Substitutions in a nanobody designed against an Arequatrovirus tail assembly chaperone

Target, the tail assembly chaperone: MASYSLDDIRAAADAKYSSTDITVDEKTTARLLNPLRLSKEKREELQGIQDRMDSEGVDQEALLAEAIMIVVDHPVKGKALLKAVAGDLAVLAQIFNTYIEGAQVGEASASAA

Starting nanobody and first parent (both chains numbered sequentially): QVQLQESGGGLVQAGGSLRLSCAASAALSDILYVGWYRQAPGKERAAAAAAFLQLFTSAADSVKGRFTISRDNAKNTVYLQMNSLKPEDTAVYYCAAKVIDYSGTKYWGQGTQVTVSS

All structures and outcomes below were computed, and none was measured.

1. Binder Leu32 (against target Met53, Gln60 and Leu64) was changed to Phe, Phe52 (against target Ile49, Met53 and Ala67) to Gly, and Lys106 (salt-bridged to target Asp54) to Asp. This sequence was predicted to bind more loosely and was dropped. It could not be placed reliably, perhaps because Gly removed hydrophobic bulk and Asp faced a like charge.

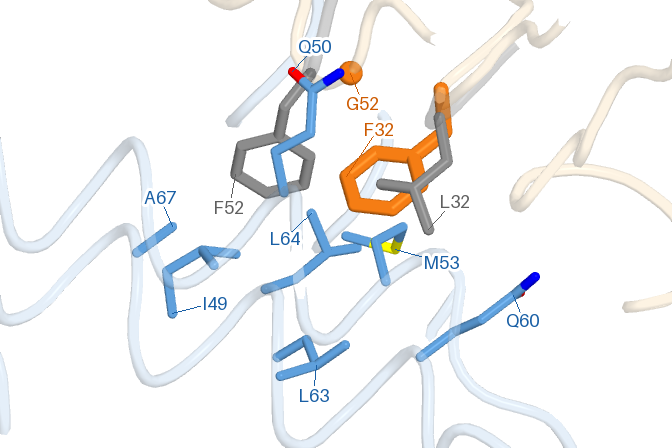
Binder Phe52 to Gly and Leu32 to Phe near target Ile49, Met53 and Leu64, with old side chains gray, new ones orange and target residues blue. These views use one predicted model apiece and draw its polar contacts as dashes; the text goes by what most predictions agree on, which may be fewer bonds.

2. The binder received Tyr33 to Met, Ala51 to Gly and Phe52 to Tyr. Tyr33 had hydrogen-bonded to target Asp54, and Ala51 had grazed target Gln50. The mutant showed reduced predicted binding and was discarded. Its position was uncertain; Met could not replace the hydrogen bond, and Tyr52 may have buried a hydroxyl.

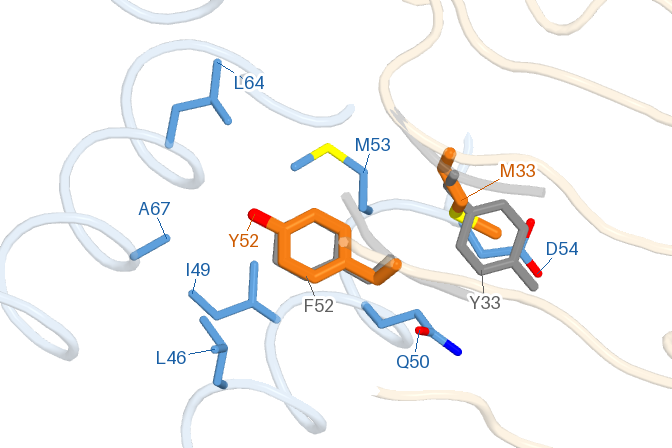
Binder Phe52 to Tyr and Tyr33 to Met near target Ile49, Met53 and Asp54.

3. Binder Ala51 became Thr, Thr57 became Asn and Ser58 became Phe. Ser58 had hydrogen-bonded to target Gln50, which the others only brushed. Carrying these substitutions, the binder roughly matched the parent in predicted affinity, and the parent was retained. Phe58 rested against Gln50, while Thr51 and Asn57 made no lasting contact, suggesting a tolerant edge.

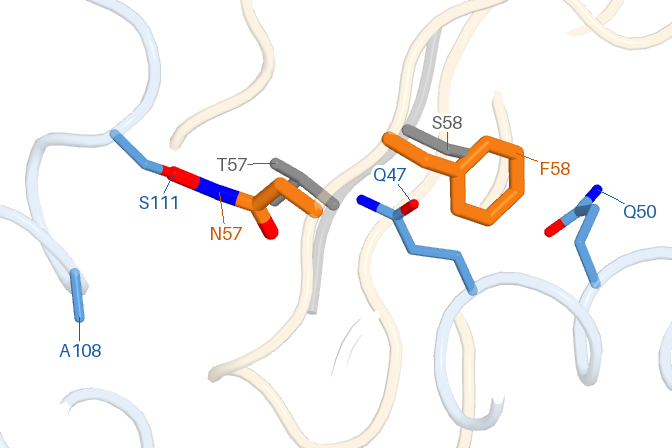
Binder Ser58 to Phe and Thr57 to Asn near target Gln47 and Gln50.

4. Binder Phe52 to Ile and Lys106 to Tyr accompanied Phe56 to Gln, whose original ring lay on target Pro35 and Leu46. Upon substitution, the complex was predicted to form less readily, and the parent stood. No dependable arrangement emerged, plausibly reflecting the loss of aromatic packing and the salt bridge to target Asp54.

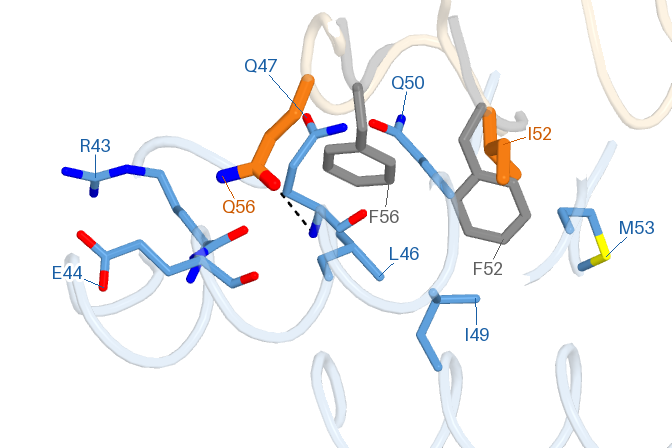
Binder Phe52 to Ile and Phe56 to Gln near target Leu46, Ile49 and Met53.

5. Binder Phe52 was replaced by Asn, Leu53 (against target Phe96) by Val, and the peripheral Thr57 by Gly. This mutant was a weaker predicted binder and was not kept. Its binding mode was unresolved, and the smaller side chains probably covered the hydrophobic surface poorly.

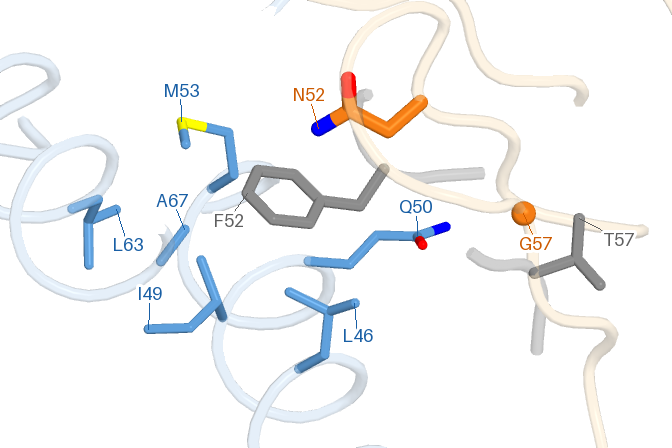
Binder Phe52 to Asn and Thr57 to Gly near target Ile49, Gln50 and Met53.

6. The binder substitutions were Leu53 to Arg, Ile100 to Gly and Asp101 to Pro. Ile100 had contacted target Leu89 and Ala93, and the Asp101 backbone had hydrogen-bonded to target Gln60. The sequence was predicted to bind more loosely and was set aside. It docked inconclusively; a charge beside target Phe96, lost packing or a distorted CDR3 could each have contributed.

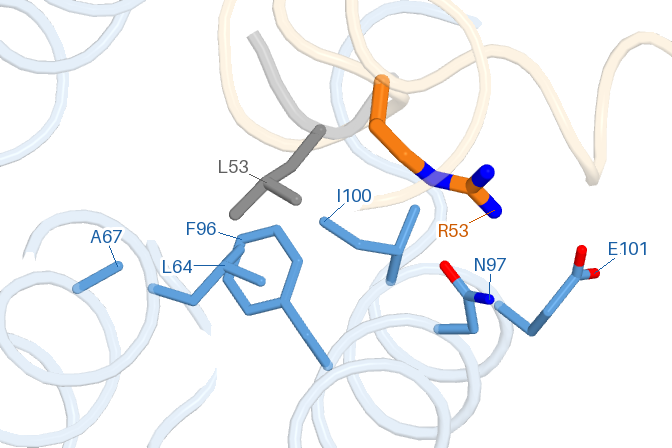
Binder Leu53 to Arg near target Phe96, Asn97 and Ile100.

7. Binder Ser29 to Asn, Tyr33 to Arg and Gly104 to Phe were combined. Ser29 had skimmed target Asn97, Tyr33 had met target Gln50 and Asp54, and Gly104 had scarcely reached target Gln60. The mutant showed greatly improved predicted binding and became the parent. The binder shifted, and Arg33 formed a salt bridge with target Asp54, while Phe104 covered target Gln60, Glu61, Leu64 and Leu89. Asn29 touched target Ile100 and hydrogen-bonded to target Asn97 and Gln104. Charge pairing and added burial probably helped, although their shares were not separable.

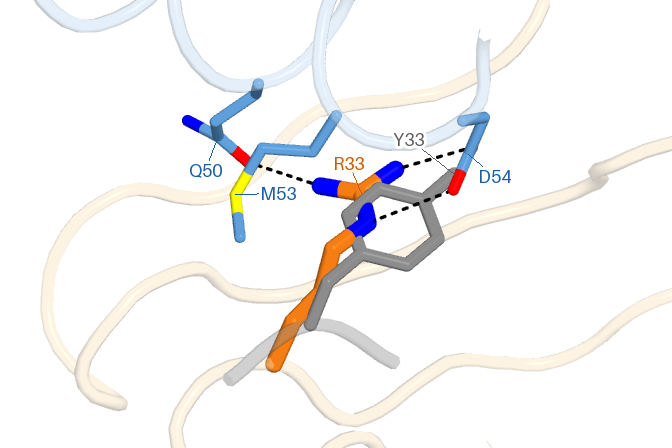
Binder Tyr33 to Arg near target Gln50, Met53 and Asp54.

8. Binder Leu32 (against target Met53 and Leu64) became Tyr, Arg33 (paired with target Asp54) became Lys, and Tyr102 (grazing target Leu89) became Arg. Carrying these, the binder formed a stronger predicted interaction and replaced the parent. Tyr32 preserved the packing and added a hydrogen bond to target Gln60, a possible source of the gain. Lys33 kept the salt bridge and Arg102 remained marginal. Elsewhere, binder Gln54 gained a hydrogen bond to target Gln104 as Asn29 lost its own.

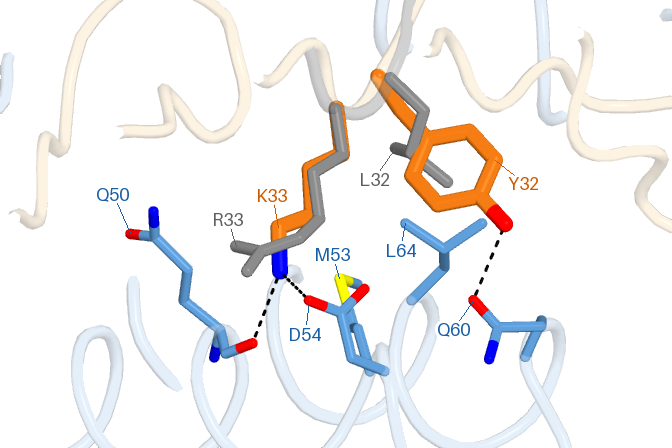
Binder Arg33 to Lys and Leu32 to Tyr near target Met53, Asp54 and Gln60.

9. Binder Asp30 (hydrogen-bonded to target Asn97) was changed to Leu, Leu53 (against target Phe96, Tyr99 and Ile100) to Asp, and Phe104 to Pro. Upon these changes, the complex was predicted to form far less readily, so the parent remained. No trustworthy placement was found. Polarity was probably mismatched at positions 30 and 53, and Pro lacked the reach of Phe.

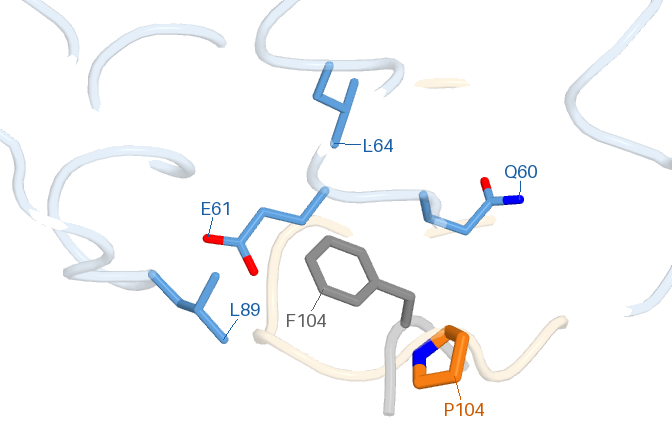
Binder Phe104 to Pro, overlaid on the parent's pose, near target Gln60, Glu61, Leu64 and Leu89.

10. Binder Phe52 to Tyr and Phe104 to Arg altered rings adjoining target Leu64, while Lys98 to Arg altered a hydrogen-bond donor to the target Met53 backbone. This mutant was a much weaker predicted binder and was dropped. Its orientation was uncertain, possibly because polar groups were brought against hydrophobic residues.

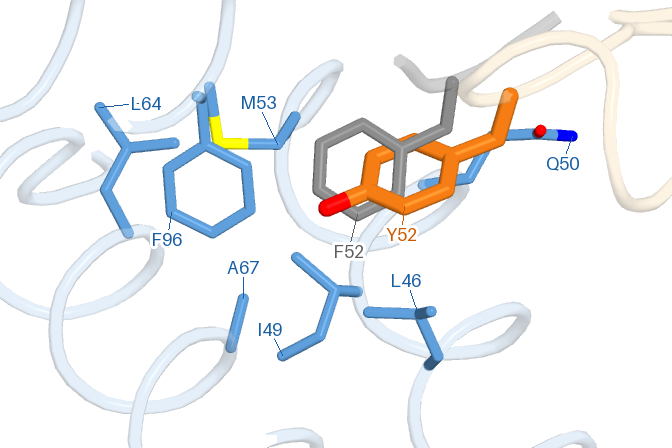
Binder Phe52 to Tyr near target Ile49, Met53, Leu64 and Ala67.

11. Binder Tyr32 (bonded to target Gln60) became Gly, Leu53 (against target Phe96) became Phe, and Phe56 (on target Pro35, Leu38 and Leu46) became Asp. The sequence was predicted to bind far more loosely and was discarded. It had no well-defined complex. Gly and Asp presumably sacrificed packing, and the effect of Phe53 could not be distinguished.

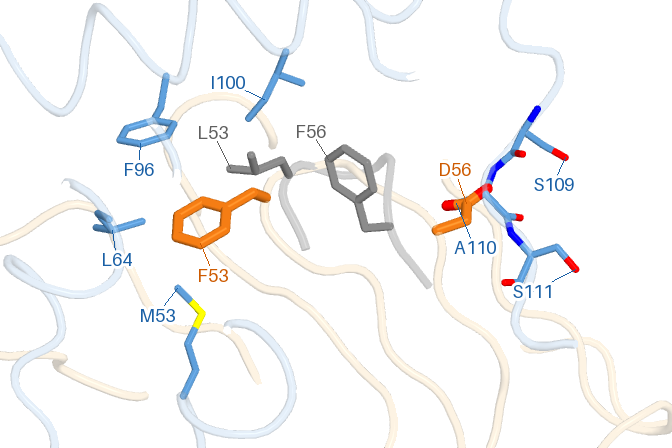
Binder Leu53 to Phe and Phe56 to Asp, overlaid on the parent's pose, near target Met53, Phe96 and Ile100.

12. The binder received Lys33 to Leu, Ile100 to Val and Phe104 to Gly. Lys33 had paired with target Asp54, and the others had shared target Leu64 and Leu89. The mutant showed sharply reduced predicted binding and was not adopted. In a shifted complex, Leu33 touched Asp54 without a salt bridge, Val100 no longer reached target Leu92, and Gly104 made only glancing contact. These losses supported roles for charge and bulk.

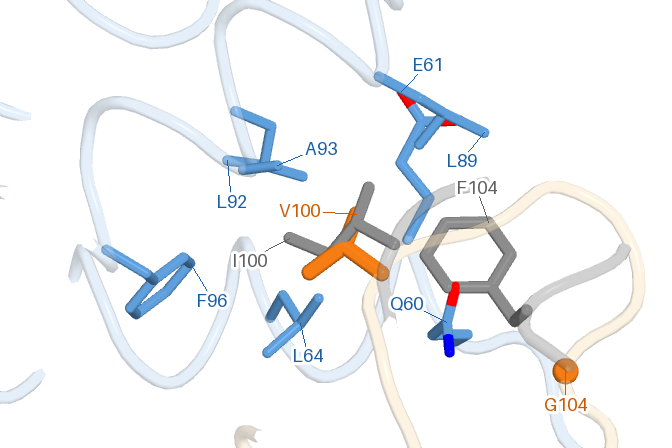
Binder Ile100 to Val and Phe104 to Gly near target Leu64, Leu89 and Leu92.

13. Binder Tyr32 (bonded to target Gln60) and Phe56 (reaching target Leu38) each became Ile, and the salt-bridging Lys33 reverted to Arg. Carrying these, the binder formed a much weaker predicted interaction, and the parent was retained. The Gln60 bond and Leu38 contact disappeared, as did the bond from binder Gln54 to target Gln104. Arg33 still paired with target Asp54, making the lost rings the likelier cause.

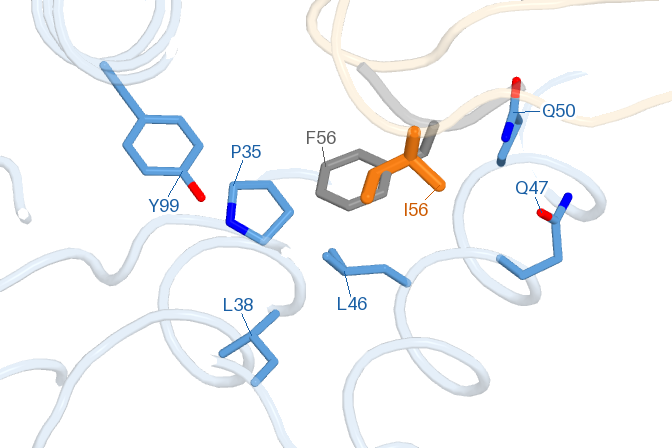
Binder Phe56 to Ile near target Pro35, Leu38 and Leu46.

14. Binder Lys33 (paired with target Asp54) was changed to Arg, Ala50 (brushing target Gln50) to Val, and Leu55 (on target Pro35) to Phe. Upon substitution, the complex was predicted to form more readily, and this mutant became the parent. Arg33 held the salt bridge and Val50 stayed peripheral. Phe55 extended from Pro35 to target Ile100, Ala103 and Gln104, plausibly outweighing losses elsewhere, including the bond from binder Ser58 to target Gln50.

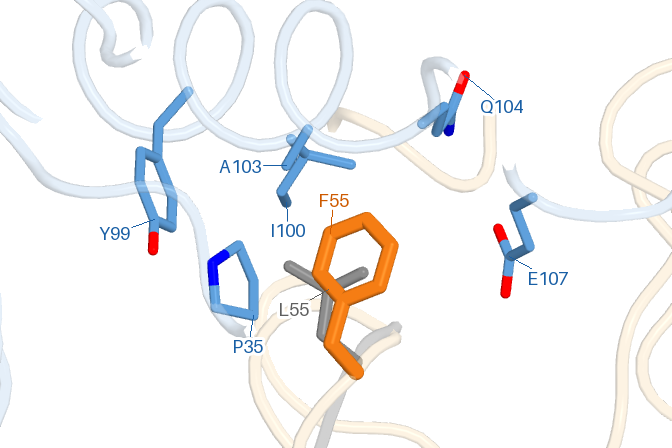
Binder Leu55 to Phe near target Pro35, Ile100, Ala103 and Gln104.

15. Binder Asn29 (hydrogen-bonded to target Glu101 and Gln104) became Ile, Tyr32 (bonded to target Gln60) became His, and Asp101 (grazing target Leu89) became Tyr. This mutant was a far weaker predicted binder and was set aside. Its placement was unreliable. Ile could not make side-chain hydrogen bonds, and His may have been too short to replace Tyr.

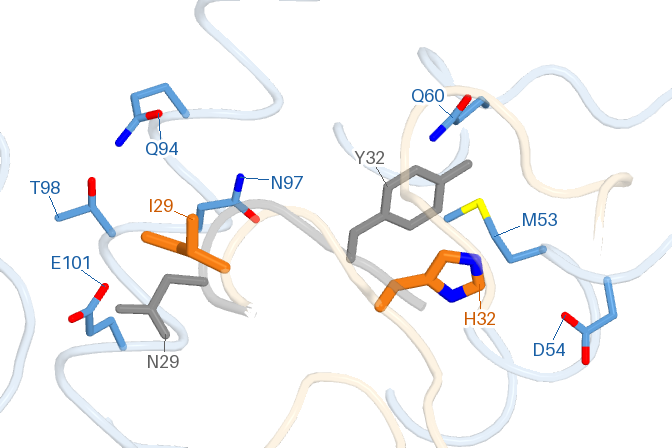
Binder Asn29 to Ile and Tyr32 to His near target Gln60, Asn97 and Glu101.

16. Binder Phe52 (against target Met53 and Ala67) and Phe56 (on target Pro35, Leu38 and Leu46) each became Leu, and Phe104 (over target Leu64 and Leu89) became Tyr. The sequence was predicted to bind far more loosely and was dropped. No convincing complex emerged despite the conservative substitutions, suggesting that shape mattered alongside hydrophobicity.

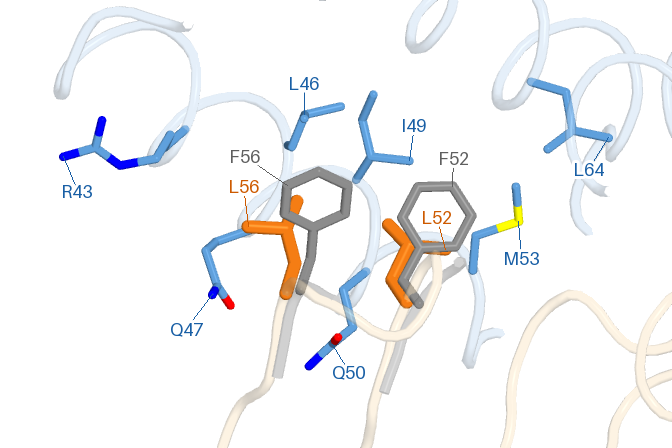
Binder Phe56 to Leu and Phe52 to Leu near target Leu46, Ile49 and Met53.

Mutant 14 was the best design, with a confidently modelled interface and far stronger predicted binding than the start. It carried Ser29 to Asn, Leu32 to Tyr, Tyr33 to Arg, Ala50 to Val, Leu55 to Phe, Tyr102 to Arg and Gly104 to Phe.

Final sequence: QVQLQESGGGLVQAGGSLRLSCAASAALNDIYRVGWYRQAPGKERAAAAVAFLQFFTSAADSVKGRFTISRDNAKNTVYLQMNSLKPEDTAVYYCAAKVIDRSFTKYWGQGTQVTVSS

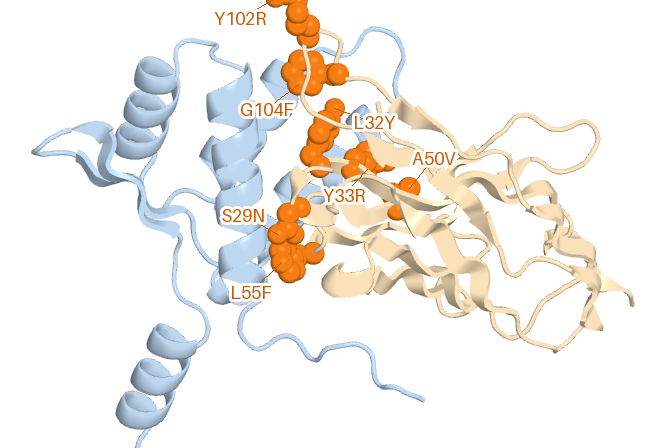
The whole final complex, with the target pale blue, the binder pale orange and side chains differing from the start as orange spheres.

Although no substitution was tested alone, the predictions favored broad hydrophobic coverage of the target's helices. Binder Phe52 suited target Met53, Leu64 and Ala67, while Phe55 and Phe56 surrounded target Pro35. Binder Leu53 lay against target Phe96, and binder Ile100 and Phe104 covered target Leu64 and Leu89. Around this core, the predictions favored Arg or Lys at binder position 33, joining Lys98 and Lys106 at target Asp54. They also favored hydrogen-bonding residues at binder positions 29, 30 and 32, facing target Gln104, Asn97 and Gln60, respectively. They disfavored combinations that replaced Phe52, Phe56 or Phe104, even conservatively, put charge on the hydrophobic patches, or removed positive charge near target Asp54.